# Mutations at the interface of a minibinder and CutA

A site on a soluble protein poses a problem of exchange: a binder must strip water from charged and polar groups, then repay that cost with contacts of its own. Here a 92-residue minibinder faced that problem on the divalent-cation tolerance protein CutA from Pelagibaculum spongiae.

Target sequence: MIAFCSCPDIEIARRVSDQMVREKLAACVSLFPGIESIYQWQDEIEHAQEVMLMIKTTKANWKSLEKLILDKHPYELPELIAVDISNGIPDYLSWIEKHTQ

Starting binder: RAWLRRGVRNREEGFEALEDFLGVEDYSALSVREARAYLRAAQAAAFYMGREEEVEAIRRLREENRRASSSEERAEVLRRLRPYVERLLRAR

All structures and binding changes were computed predictions, not laboratory measurements. Each round mutated the best design so far, called the reference, and was compared with it.

## Round 1: R6N

R6N rendered the binder less potent in predicted binding. It replaced a loop arginine with a shorter, neutral amide. Neither the starting design nor the variant could be placed reliably on CutA, so contacts offered no explanation.

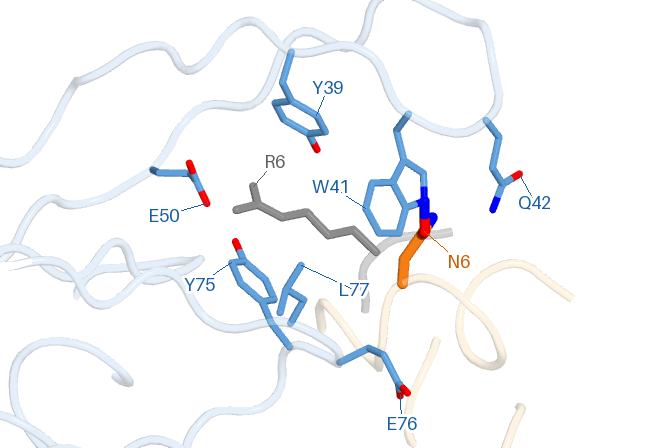
R6N near target Y39, W41 and E50, with the old side chain gray, the new one orange and target residues blue. Here and below, any dashes link polar atoms that lie close in one sampled model; the text goes by what most predictions agree on, which may be fewer bonds.

## Round 2: R6K, N10L and Y48M

With R6K, N10L and Y48M, the binder was predicted to hold CutA more loosely. The first two changed loop residues, and the third removed an aromatic ring from helix 2. The binding mode remained uncertain, leaving the cause unresolved.

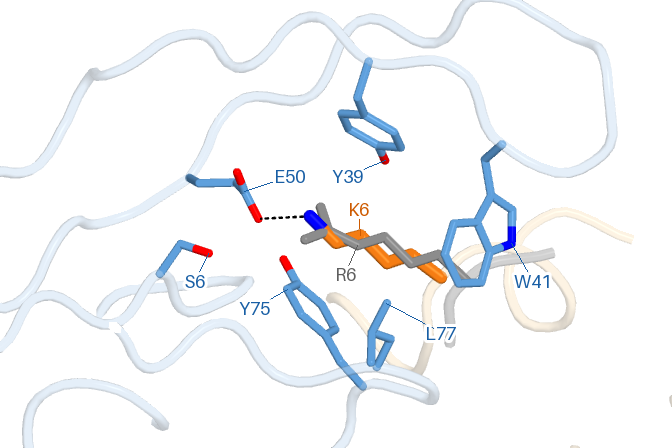
R6K near target Y39, W41 and E50.

## Round 3: Y48R

Y48R likely made a far tighter binder, according to the prediction, and it became the reference. The complex now took a definite arrangement, in which R48 on helix 2 formed a salt bridge with target D9, lay against E11 and I12, and made a backbone hydrogen bond to R15. A long, positive side chain plausibly suited this acidic patch better than neutral tyrosine.

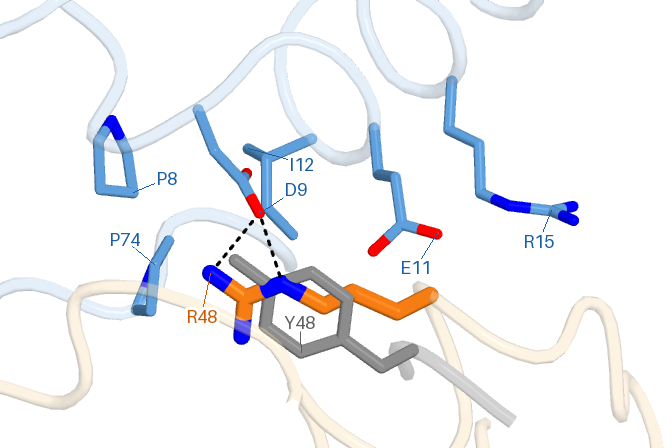
Y48R beside target D9, E11, I12 and R15.

## Round 4: R40F

R40F rendered the binder far less potent in the model. R40, on helix 2, had rested along the target loop of P74, Y75 and E76, whereas the variant had no dependable placement. A rigid ring may have fitted that loop poorly, and it offered no positive charge near E76.

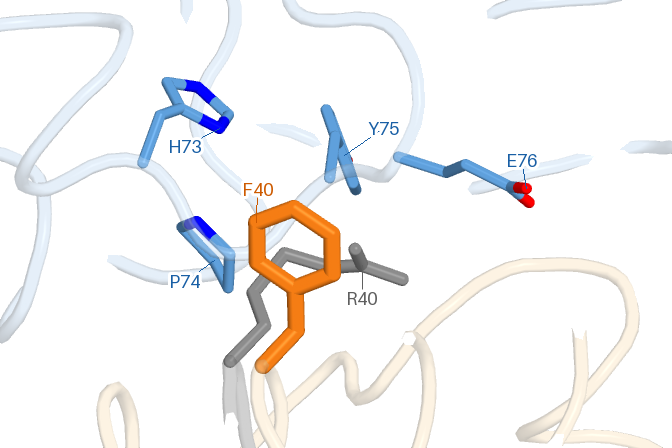
R40F beside target P74, Y75 and E76.

## Round 5: R6Q, R11A and R40G

For R6Q, R11A and R40G together, computed binding was much looser. Binder R6 had packed against target Y39, W41 and Y75, hydrogen-bonded to Y39, formed a salt bridge with E50 and paired its backbone with that of E76. Binder R11, on helix 1, had bridged to target E11. With these arginines and R40 gone, the orientation became uncertain, though their individual shares could not be separated.

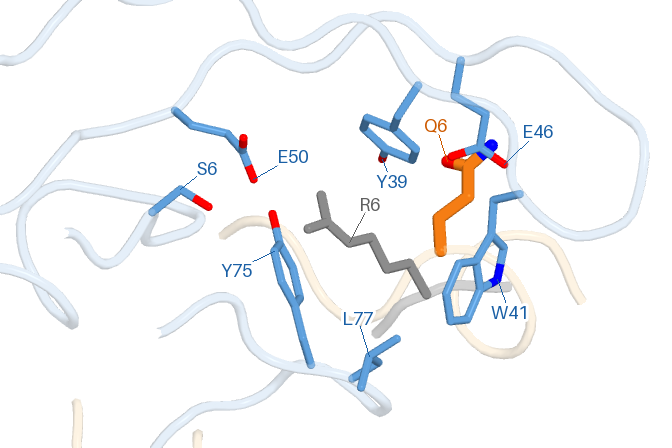
R6Q, with the variant laid onto the earlier design's pose, near target Y39, W41, E50 and Y75.

## Round 6: R6K, V8A and R9P

R6K, V8A and R9P were expected to make a far looser binder than the reference. In the binder's loop, V8 had only grazed target P8, P74 and Y75, and R9 had brushed P8 and D9. No reliable complex emerged. Lysine may have failed to reproduce arginine's packing among aromatic rings, or proline may have distorted the loop.

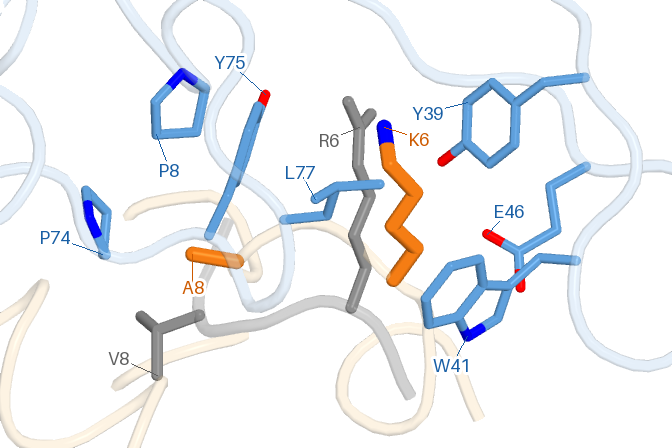
R6K and V8A near target P8, Y39, W41 and Y75.

## Round 7: R59M

R59M rendered the binder neither more nor less potent in the prediction, and the reference stood. On helix 3, methionine preserved arginine's packing against target D71 and also reached K72, suggesting that the positive charge contributed little here.

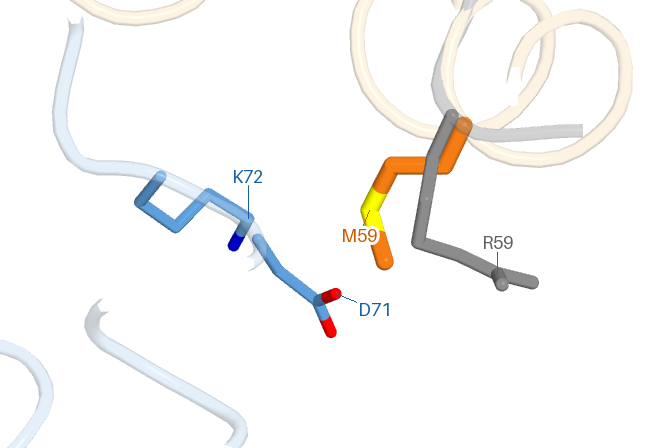
R59M beside target D71 and K72.

## Round 8: F47N

As for F47N, the modelled binder held CutA far more loosely. F47, on helix 2, had nestled among target I12, R15, V16 and K72, with a backbone hydrogen bond to R15. Small, polar asparagine probably could not cover these hydrophobic side chains and aliphatic stems, and the binder lost its defined position.

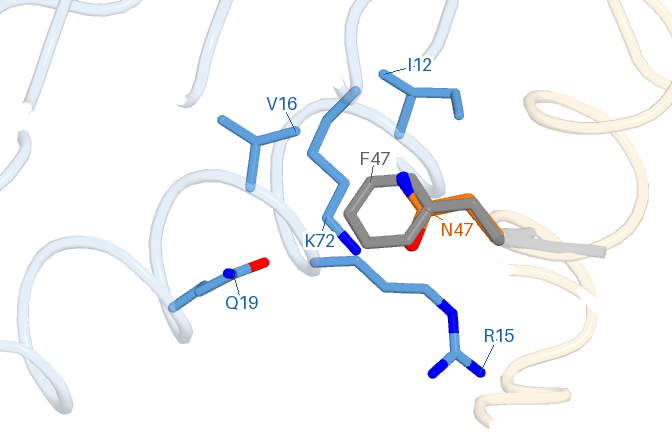
F47N among target I12, R15, V16 and K72.

## Round 9: V55D

V55D likely tightened binding, as computed, and was carried forward. Valine on helix 3 had simply leaned against target K72, whereas aspartate formed a salt bridge with it. Pairing the lysine's charge appeared more valuable than nonpolar contact from this position.

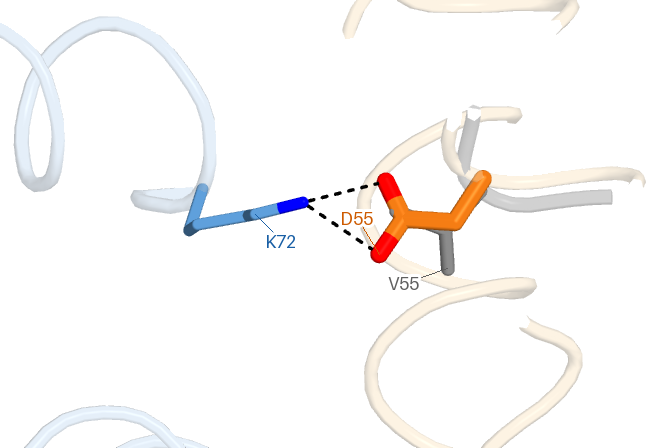
V55D beside target K72.

## Round 10: D55L

D55L rendered predicted binding far weaker. Leucine could not maintain the salt bridge to target K72, and the binder no longer docked convincingly. This supported a preference for an acid over a hydrophobic side chain here.

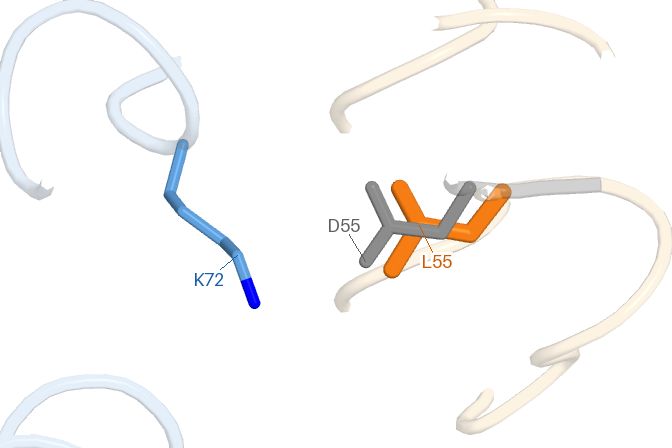
D55L beside target K72.

## Round 11: R48Y

With R48Y, the binder was predicted to attach more loosely. In the current reference, R48 bridged to both target D9 and E11. Tyrosine hydrogen-bonded to D9, packed against D9, E11 and I12, and retained the backbone bond to R15, but these apparently did not compensate for the lost charge pairing. Binder R33 also lost its packing against target E76.

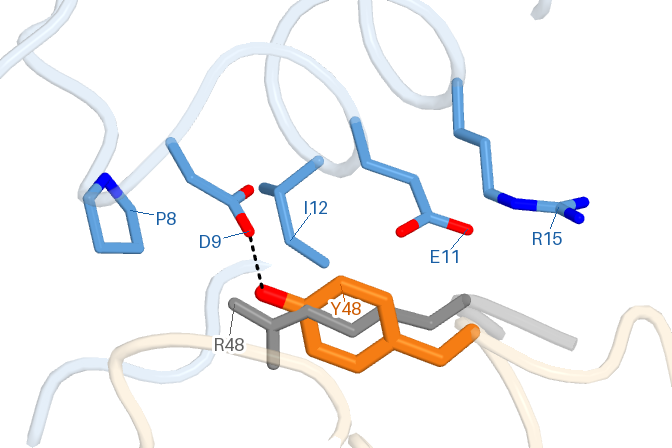
R48Y beside target D9, E11, I12 and R15.

## Round 12: R9H, A44G and R62E

R9H, A44G and R62E likely made a much looser binder, by the model's estimate. In the reference, binder R9 paired with target E46, A44 on helix 2 touched target P74, and R62 on helix 3 hydrogen-bonded to the target backbone at L70 and D71. The variant's placement was unreliable, and any of the mutations could have contributed: histidine is mostly neutral, glycine destabilizes helices, and glutamate cannot donate hydrogen bonds to carbonyls.

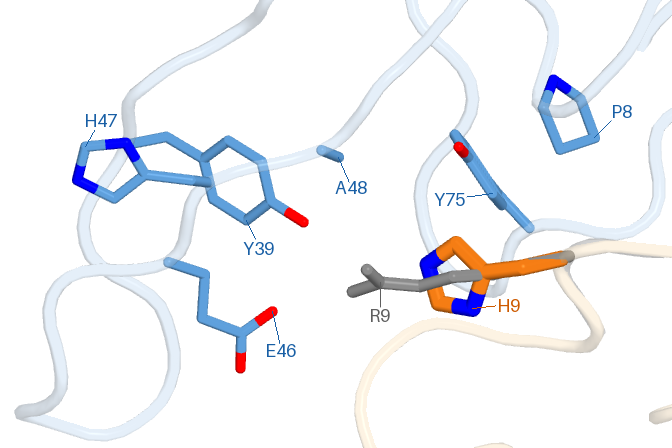
R9H near target P8, E46 and Y75.

## Round 13: R11K, R40I and R62G

R11K, R40I and R62G rendered the binder far less potent in the prediction. Binder R11 had paired with target E11, while R40 and R62 had hydrogen-bonded to the target backbone, at P74 and at L70 and D71 respectively. Lysine kept the charge, but isoleucine and glycine lack side-chain donors, which may explain why no clear binding mode remained.

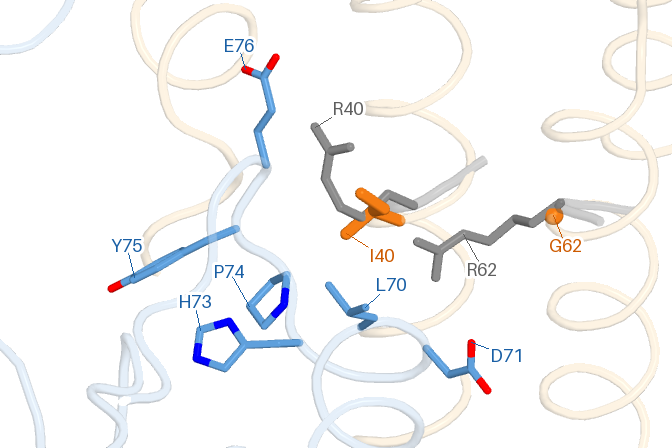
R40I and R62G near target L70, D71, P74 and E76.

## Round 14: R9S, R48Y and M49L

For R9S, R48Y and M49L, modelled binding was much looser. Binder S9 gave up the salt bridge to target E46 and only skimmed P8, D9 and Y75. Y48 again forfeited the bridges to target D9 and E11, while L49 on helix 2, like methionine, scarcely reached R15. Elsewhere, binder R11 gained packing against target E11, and R40 lost its hydrogen bond to P74. The drop exceeded that of R48Y alone, suggesting an added cost from the accompanying mutations.

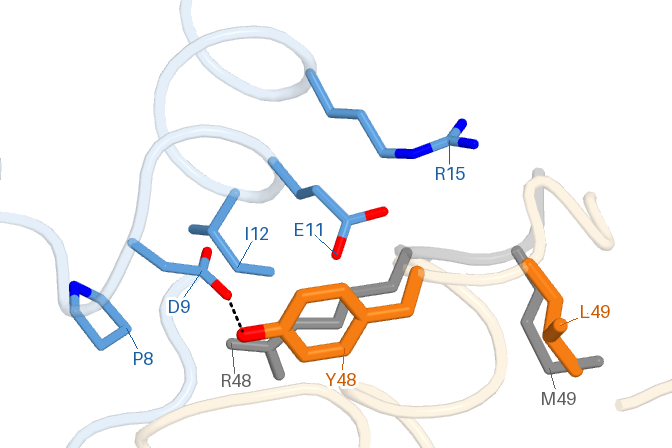
R48Y and M49L near target D9, E11, I12 and R15.

## Round 15: A44I, E52D and R66D

A44I, E52D and R66D were expected to make a tighter binder, and all three entered the reference. Where alanine had met only target P74, isoleucine also covered K72 and H73. Positions 52 and 66, on helix 3, made no persistent target contact before or after, and binder R9 gained packing against target P8. The broader coverage by I44 was a plausible cause, but it was never tested alone.

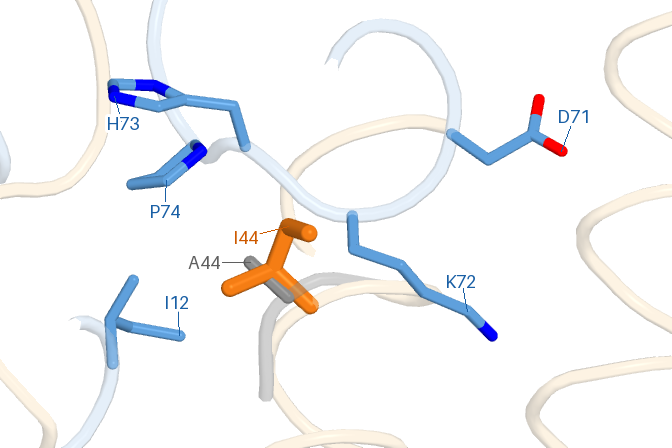
A44I beside target K72, H73 and P74.

## Round 16: D55S

D55S rendered the binder less potent in computed binding. Serine lost the salt bridge to target K72 and found no lasting contact. Binder R5 also lost its bridge to target E44, and R48 its backbone bond to R15. A new bridge from binder D52 to target R15 apparently did not compensate.

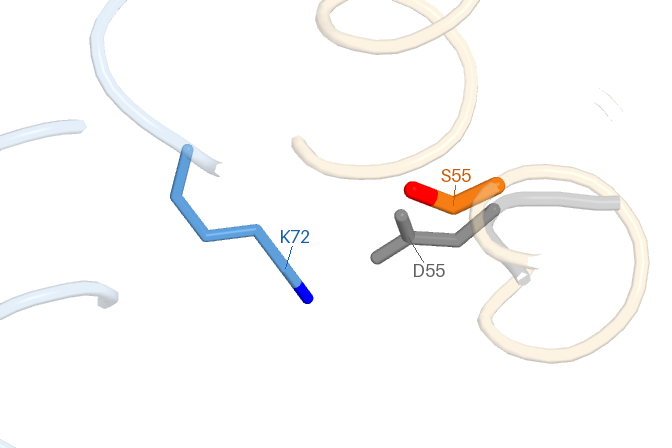
D55S near target K72.

## Round 17: F47K

As for F47K, the binder was predicted to hold CutA far more loosely. The ring that had covered target I12 and V16 was gone, and the complex became ill defined. Repulsion from target R15 and K72 was possible, although the similar result with neutral asparagine pointed to lost aromatic packing as the shared cause.

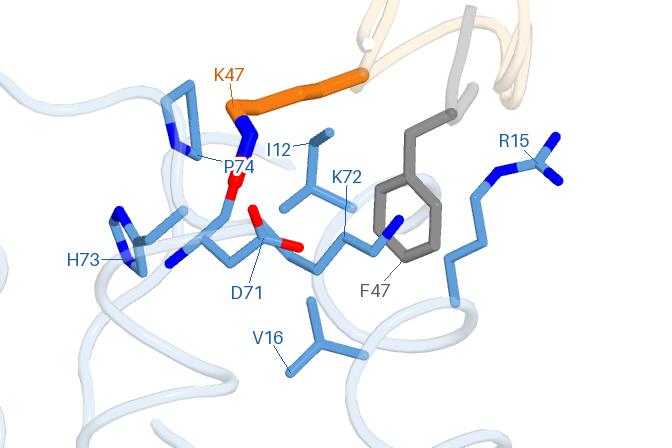
F47K among target I12, R15, V16 and K72.

## Round 18: S28R, F47Y and R59M

S28R, F47Y and R59M likely made a tighter binder, as modelled, and were retained. Y47 preserved phenylalanine's contacts and added packing and a hydrogen bond with target Q19. M59 stayed against target D71 while removing a positive charge near target K67, although R59M alone had made little difference earlier. Binder loop position 28 had no sustained contact either way, and binder Q43 lost a hydrogen bond to the backbone of target D71. The Q19 bond offered a reasonable explanation, but F47Y was not isolated.

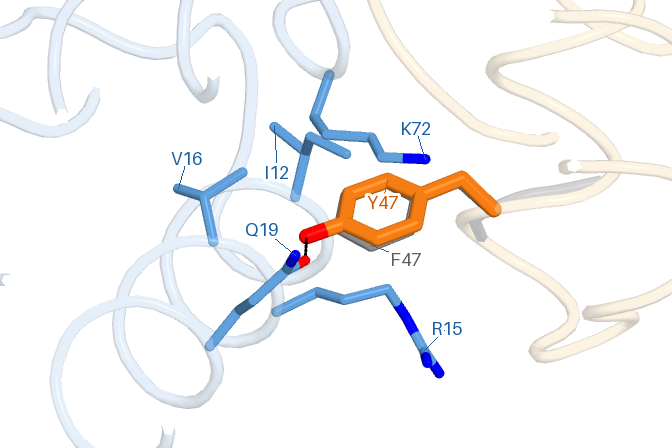
F47Y among target I12, R15, V16, Q19 and K72.

## The resulting design

The best design came from round 18 and carried S28R, A44I, F47Y, Y48R, E52D, V55D, R59M and R66D. It had a confidently modelled interface and far better predicted binding than the start.

Final binder: RAWLRRGVRNREEGFEALEDFLGVEDYRALSVREARAYLRAAQIAAYRMGRDEEDEAIMRLREENDRASSSEERAEVLRRLRPYVERLLRAR

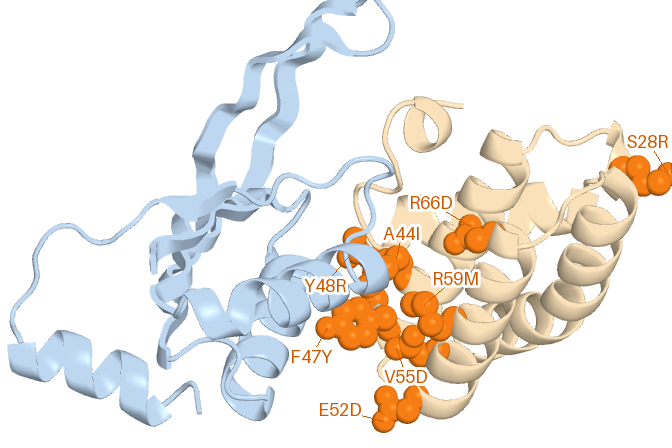
The final complex, with CutA pale blue, the binder pale orange and side chains that differ from the start as orange spheres.

## What CutA asks of a binder

Single mutations gave the clearest guidance. The predictions favored arginine at binder position 48 against target D9 and E11, an aromatic ring at 47 over I12 and V16, aspartate at 55 opposite K72, and arginine at 40 along P74 to E76.

With less direct support, they favored tyrosine as the ring at 47 to reach target Q19, isoleucine at 44 against K72 to P74, and retained arginines at 6 (target Y39, W41, E50 and Y75), 11 (target E11) and 62 (the backbone of target L70 and D71). Position 59 accepted methionine or arginine.

They disfavored asparagine or lysine at 47, uncharged residues at 48 or 55, phenylalanine at 40, and replacing several interface arginines at once.